The target was the SUKH-4 immunity protein from Paenibacillus, or possibly one domain of it.

Target sequence: MISPREFRKKWDSEKNGKLINYSAEHLEKLPLSKEDRLFLSEAGLPASAPPYLEFKTVKNLYDQKNNNCKVKEEYLPIGTTGGGDYVYINTYNRNIIYLDNGNQNKEVFINSTINQLAECILLFSNMIDKAIDTNGEDAYLDNDIPLELITWITNEIKRADPKSLEEGAFWHTELKELINE

Starting nanobody, numbered sequentially along the chain: QVQLVESGGGLVQAGGSLRLSCAASGRTSRLYAIGWFRQAPGKEREIVGAITNGFGDTYYADSVRGRVTISRDYAQNTVYLQMNSLKPEDTAVYYCAAAARYVEGGVSRESDARYWGQGTQVTVSS

Predicted starting complex, target first:
Amino acid sequence: MISPREFRKKWDSEKNGKLINYSAEHLEKLPLSKEDRLFLSEAGLPASAPPYLEFKTVKNLYDQKNNNCKVKEEYLPIGTTGGGDYVYINTYNRNIIYLDNGNQNKEVFINSTINQLAECILLFSNMIDKAIDTNGEDAYLDNDIPLELITWITNEIKRADPKSLEEGAFWHTELKELINE
Amino acid sequence: QVQLVESGGGLVQAGGSLRLSCAASGRTSRLYAIGWFRQAPGKEREIVGAITNGFGDTYYADSVRGRVTISRDYAQNTVYLQMNSLKPEDTAVYYCAAAARYVEGGVSRESDARYWGQGTQVTVSS
């Protein structure tokens, strides 16, 4: 499991954008585990990351969300998918999920913890870099990903969080898209 | 493999309004942001504004501040540019463009975009 320090060290802010600065003071007021607070305060999350995830501070998301919908008390919003569905930490079990608004707000599993989410994001970003090195600047946009590299990222995500590759989970769907034309 | 198609351009009198549409098709889920640029005769192409894919955060150039609104329809994969209080200096070809990588502030420069529409002419008469 990647540490906050290791994630921050490996995240290339010049290429991939900066990490969100989470205030330790604000985090103390939230129903988060010690491990989740530590990750957010010492590393943070990227403002945007492939595949099309966006994150904001919890305070900003709570202010925006308060006007739009009711969700379970355990769901703490942290971001969105590229389709505009909100991403949450489930504070009862630490799982990272999104609610699929187009499918009756069905819960979709992303990762077991925020550490594993960050690691999978980093691995996916590294896969894109390798694809660009092999097939050019538009490799990811054109879905021109070598099969060997698809195998590599699949194995790495399985090692980092095997539950994230179960049928219907976010990373399973995203990796399946790499194979589609 | 993303196509962007603009529509809604035309002739409008000064002070009037116009709404442009940008229909996106293809692998649109791999875009970070969609933006609008314009190029007046004899001038360089310039940003008008942009909207991000996830949160729908918007950015507007100072030259159009308070006169334009960018919105999107996720179901139709369409981004709109609503322009109000149009002036003759708004006469230009308007282009829809899409960014495929994170750029702080969205799509703010020509080099931030990977895909471009063919453009739609907007002419504002006196």

All structures and binding outcomes described here are computational predictions, and none has been measured.

The first candidate, L31G/Y102M, left predicted affinity essentially unchanged. In CDR1, position 31 only grazed the target as either leucine or glycine. In CDR3, Y102 had packed against target G17 and S48, whereas methionine lay against target Y52. Contacts were rearranged without evident benefit, and the starting nanobody remained the working design.

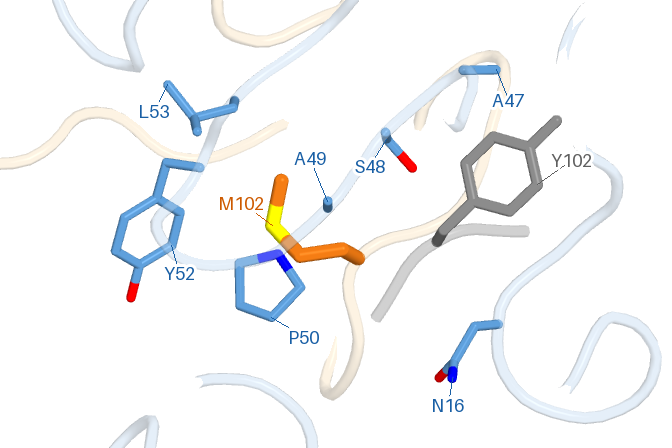
Y102M is shown near target S48, P50 and Y52, with the old side chain in gray, the new one in orange and target residues in blue. The close-ups each come from a single predicted structure, whose polar contacts are dashed; some don't hold up in repeat predictions, and the text doesn't count them.

Y32F, in CDR1, was also predicted to be neutral and was not adopted. The tyrosine had packed against target S48, and phenylalanine extended this contact to A49 and P50. The hydroxyl therefore appeared dispensable.

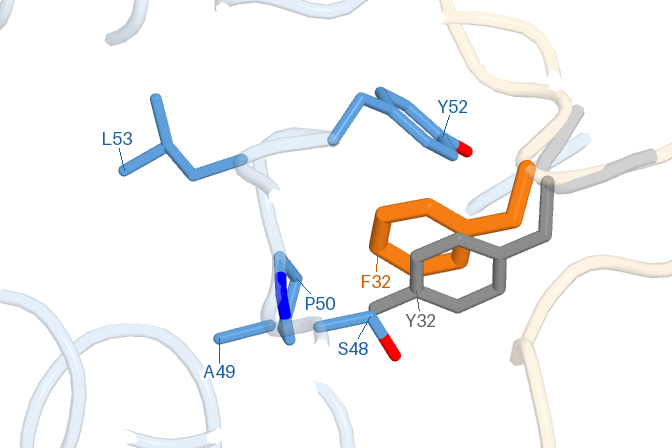
Y32F is shown with target S48, A49, P50 and Y52.

The CDR3 mutation Y115K was expected to enhance affinity. The tyrosine had packed on target L141 and hydrogen-bonded to D142. Lysine kept the L141 contact and formed salt bridges with target D138 and D142, although binder R114 lost its own bridges to target E137 and D138. A flexible chain with a positive tip probably suits this patch, where acidic residues flank a leucine. The candidate became the working design.

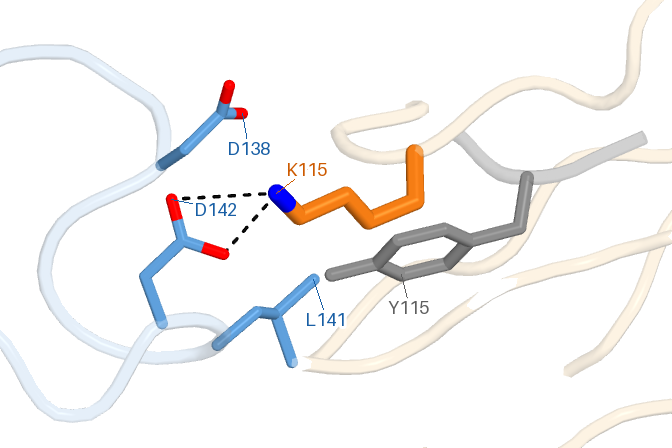
Y115K is shown with target D138, L141 and D142.

T52S, in CDR2, made no appreciable difference to predicted affinity and was set aside. Serine preserved the threonine's hydrogen bond to target E54, suggesting that the methyl group contributed little.

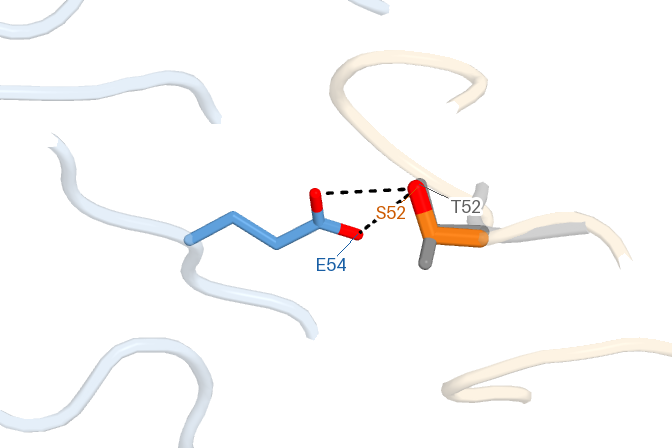
T52S is shown beside target E54.

A large predicted loss followed G54L, also in CDR2. The glycine had hydrogen-bonded through its backbone to target E54. The leucine variant could not be placed reliably on the target, so its contacts are unknown. A side chain may crowd this site or disfavor a loop shape that glycine allows. The mutation was rejected.

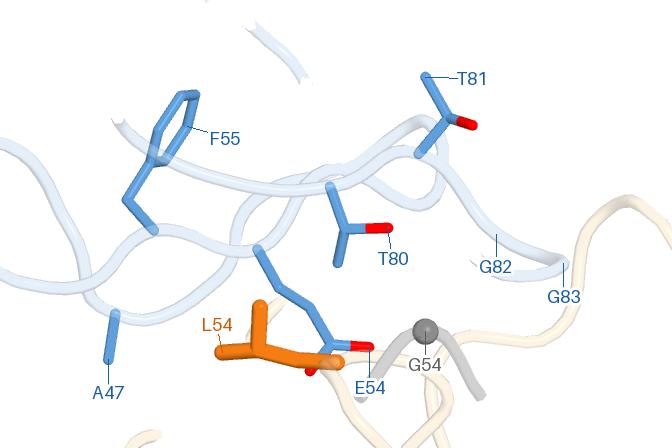
G54L is shown laid onto the earlier design's pose, near target E54, F55 and T80 to G83.

The CDR3 combination R101K/G106L/K115Y was expected to reduce affinity sharply and was discarded. R101 had formed a salt bridge with target D129, hydrogen-bonded to N16 and the S125 backbone, and packed on P50 and I128. Lysine, with fewer hydrogen-bond donors, held no persistent contact, and neither residue at position 106 engaged the target. Restoring Y115 removed the salt bridges to target D138 and D142. That reversal probably explained part of the loss, while the share due to R101K was not isolated.

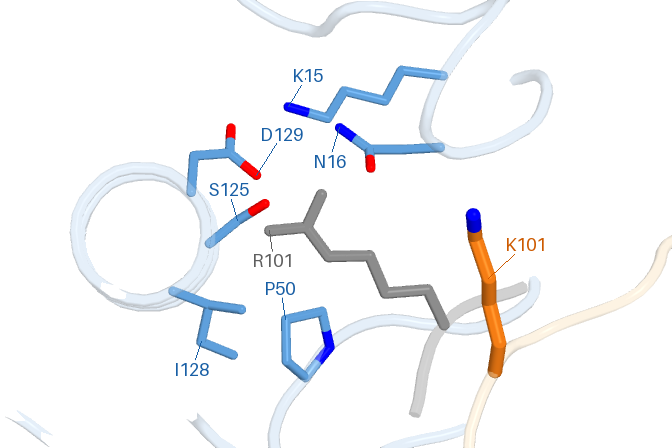
R101K is shown with target N16, P50, S125, I128 and D129.

R27S/R30L/K115S likewise produced a large predicted loss and was dropped. In CDR1, R27 had packed on target N143, whereas serine made no stable contact. R30 had hydrogen-bonded to target N143 and the backbones of Y140 and E177. Leucine lost these bonds, although it packed on target Y52 and Y140 and made a backbone hydrogen bond to Y52. In CDR3, S115 gave up the lysine's salt bridges. Removing three positive charges near an acidic surface plausibly hurt, but the individual effects could not be separated.

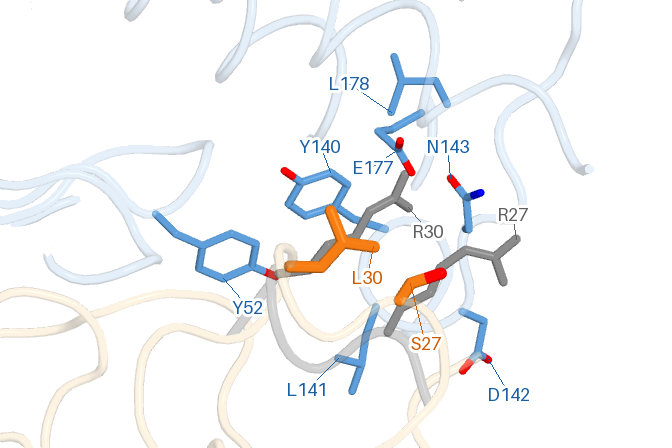
R30L and R27S are shown with target Y52, Y140, N143 and E177.

F55K, in CDR2, was expected to reduce affinity and was not kept. The binder's phenylalanine had packed against target E54, F55, K56, L61, G79 and T80, with a backbone hydrogen bond to E54. Lysine made only marginal contact with target E54, and the salt bridge between binder D57 and target K56 disappeared. This site appeared to favor a broad nonpolar ring over a charged chain.

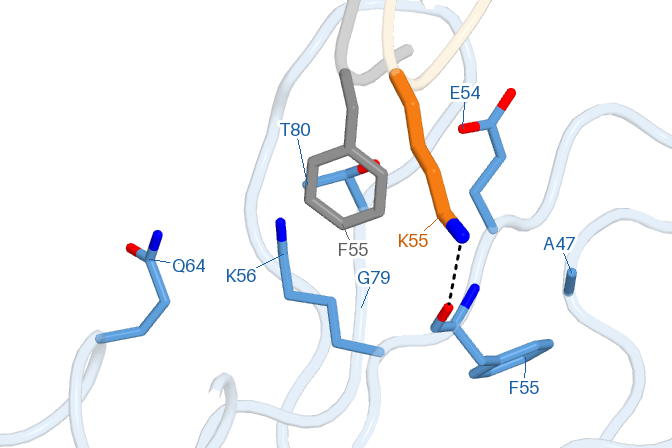
F55K is shown with target E54, F55, K56, G79 and T80.

Y32M gave a predicted gain and was carried into the working design. At this CDR1 position, tyrosine had packed on target S48 and E54, while methionine packed on S48, A49 and Y52. Since phenylalanine had been neutral earlier, the benefit may have come from a flexible nonpolar chain fitting this loop better than a rigid ring.

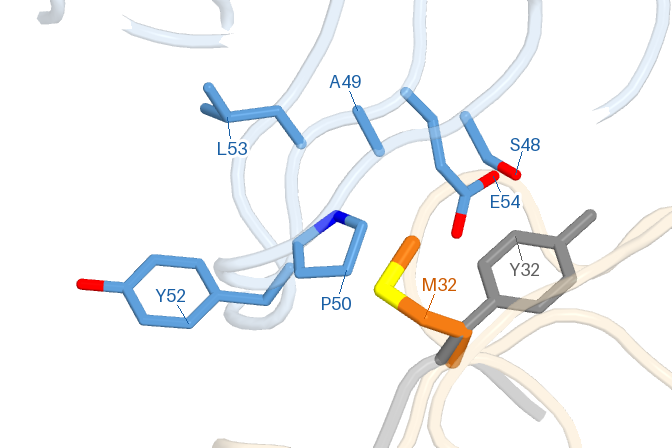
Y32M is shown with target S48, A49, Y52 and E54.

Predicted affinity fell steeply with R27T/F55Y/R114K, which was rejected. R27, by then salt-bridged to target E177, lost that bridge and its N143 packing, and threonine instead hydrogen-bonded to the target L141 backbone. Tyrosine at binder position 55 kept much of the ring's packing but lost target F55 and G79, perhaps because the hydroxyl was poorly accommodated. Position 114 in CDR3 remained peripheral. The changes at 27 and 55 were the likelier causes, though neither was tested alone.

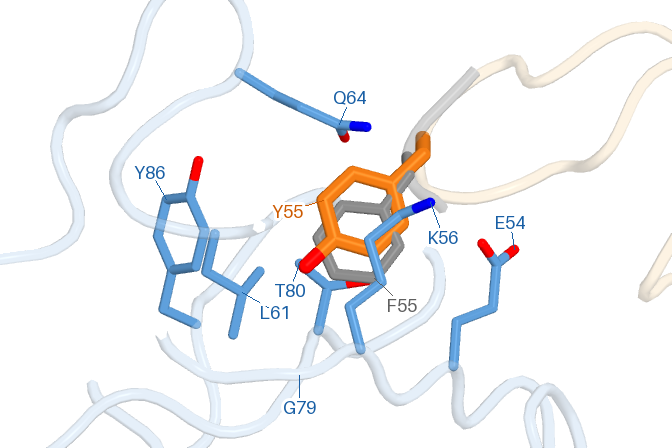
F55Y is shown with target E54, K56, L61, G79 and T80.

G54D/Y102I also incurred a large predicted loss and was not retained. The CDR2 aspartate kept the backbone bond to target E54 and added hydrogen bonds to T80 and the backbones of G82 and G83, but it placed a negative charge close to E54. In CDR3, isoleucine still packed on target S48 but lacked the backbone hydrogen bond that Y102 had made there. Charge repulsion may have outweighed the new bonds. Together with G54L, the result suggested a preference for glycine, although Y102I could have contributed.

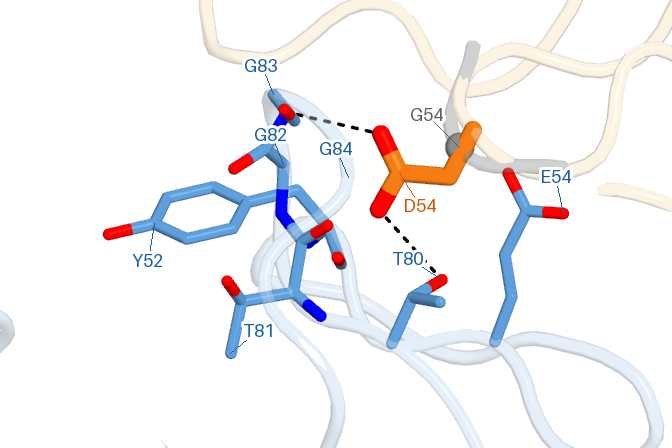
G54D is shown with target E54, T80, G82 and G83.

V103T, in CDR3, had no clear effect on predicted affinity, and the working design kept its valine. Both similarly shaped side chains packed on target G17, and the added hydroxyl found no partner on the target.

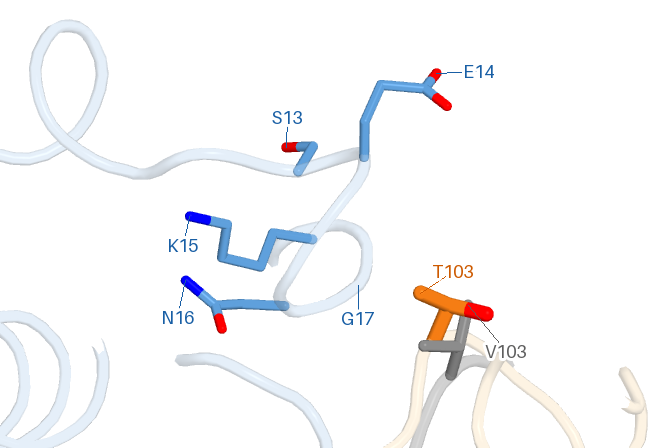
V103T is shown beside target S13 to G17.

The CDR2 mutation D57L was expected to reduce affinity and was discarded. Leucine packed against target K56, with which the aspartate had formed a salt bridge. Nonpolar contact was apparently a poor substitute for the charge pair.

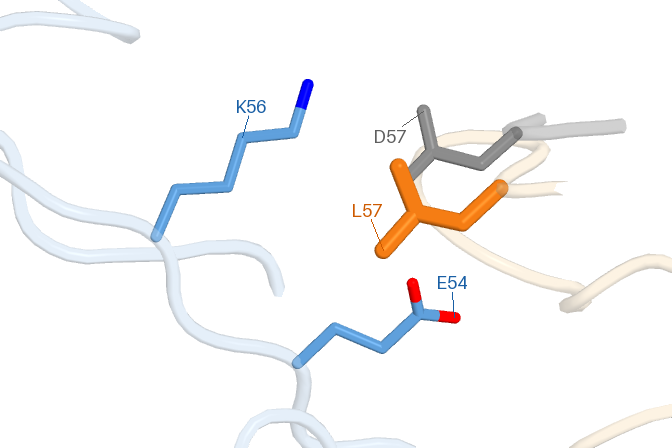
D57L is shown with target E54 and K56.

For R27H/T52F/R114H, the prediction was a large loss. Histidine at 27 still packed on target N143 but formed no salt bridge with E177. Phenylalanine at 52 could not reproduce the threonine's hydrogen bond to target E54, and binder N53 lost its backbone bond to the same residue. H114 gained packing on target L141. The lost polar contacts offered a plausible explanation, without singling out one mutation, and the working design stood.

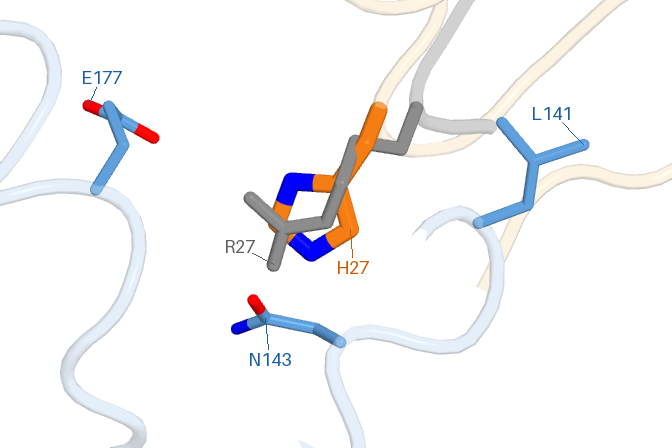
R27H is shown with target L141, N143 and E177.

R27K alone left predicted affinity about level and was not taken forward. Lysine lost the packing on target N143 but kept the salt bridge to E177 and hydrogen-bonded to its backbone. This tolerance was consistent with a preference for a long, positively charged side chain at this CDR1 position.

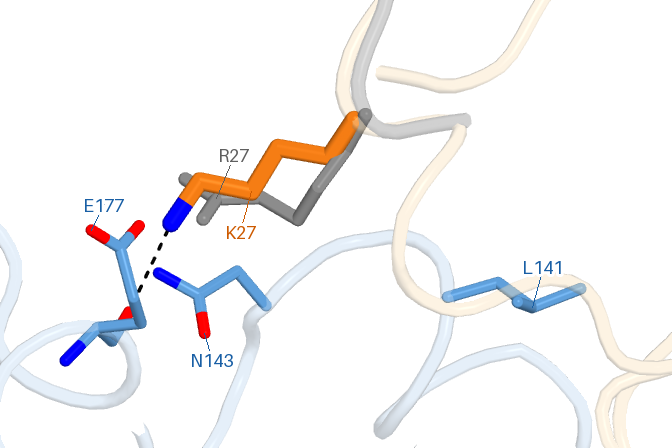
R27K is shown with target L141, N143 and E177.

N53L/S108L/R114L was expected to enhance affinity and became the working design. In CDR2, N53 had made a backbone hydrogen bond to target E54, whereas leucine only brushed E54 and G82. In CDR3, position 108 had no lasting target contact before or after, and position 114 went from marginal contact to none that persisted. These contacts did not explain the gain. It may have been indirect, since binder R109 now hydrogen-bonded to the target K15 backbone, A113 packed on target E137, and M32 reached target P50.

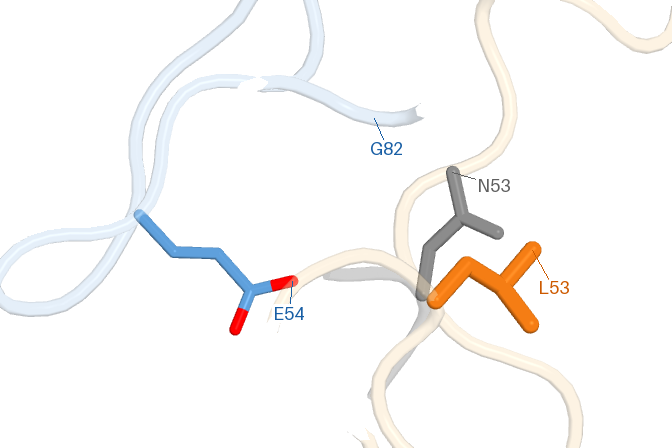
N53L is shown with target E54 and G82.

The CDR1 pair S29W/I34M brought neither a predicted gain nor a loss and was not adopted. Tryptophan packed on target Y52, which serine had scarcely reached, while position 34 made no steady contact in either form. The added packing may have been offset by the loss of the bonds from binder R27 to target E177 and from binder T52 to target E54.

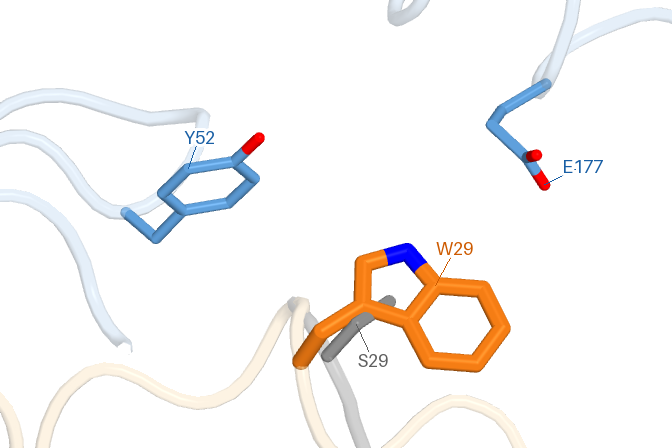
S29W is shown with target Y52 and E177.

S29W/L53N yielded a predicted gain and was retained. W29 again packed on target Y52, and the restored CDR2 asparagine hydrogen-bonded to the target G82 backbone, which the leucine side chain could not do. Binder M32 shifted from target S48, A49 and P50 toward E54. Because S29W had been neutral alongside I34M, the gain may have depended on N53 or on the combination.

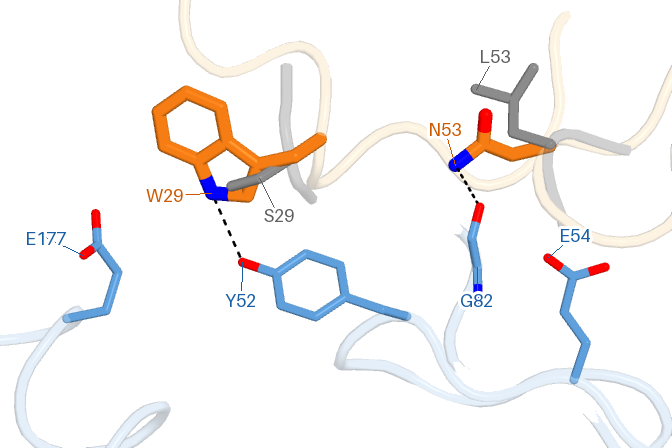
S29W and L53N are shown with target Y52, E54, G82 and E177.

This candidate was the best overall. It carried S29W/Y32M/S108L/R114L/Y115K relative to the start, with a confidently modelled interface and a large predicted gain in affinity.

Final sequence: QVQLVESGGGLVQAGGSLRLSCAASGRTWRLMAIGWFRQAPGKEREIVGAITNGFGDTYYADSVRGRVTISRDYAQNTVYLQMNSLKPEDTAVYYCAAAARYVEGGVLRESDALKWGQGTQVTVSS

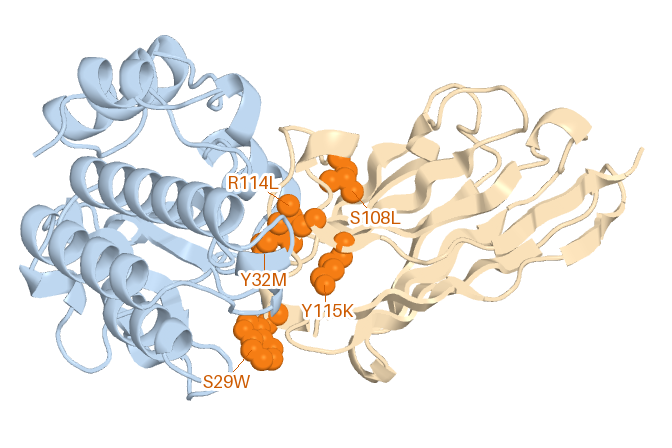
The whole final complex is shown with the target in pale blue, the binder in pale orange and the side chains that differ from the start as orange spheres.

Overall, the predictions favored a binder that matched the target's charges and covered its nonpolar patches. The clearest support, from single mutations, was for lysine at binder position 115 beside target D138, L141 and D142, methionine at 32 against target Y52, phenylalanine at 55 against target F55, L61 and their neighbors, aspartate at 57 opposite target K56, and glycine at 54 beside target E54.

Combined mutations gave weaker support for a long positive side chain at binder position 27 near target N143 and E177, arginine at 30 against target Y140 and N143, and arginine at 101 near target N16. They also pointed to a small hydroxyl-bearing residue at 52, and to tryptophan at 29 together with asparagine at 53. Leucines at 108 and 114 accompanied a predicted gain, but their role remained unclear. The predictions argued against bulk or negative charge at binder position 54, a charged replacement for the ring at 55, and removal of the charges that paired with target K56, D138 and D142.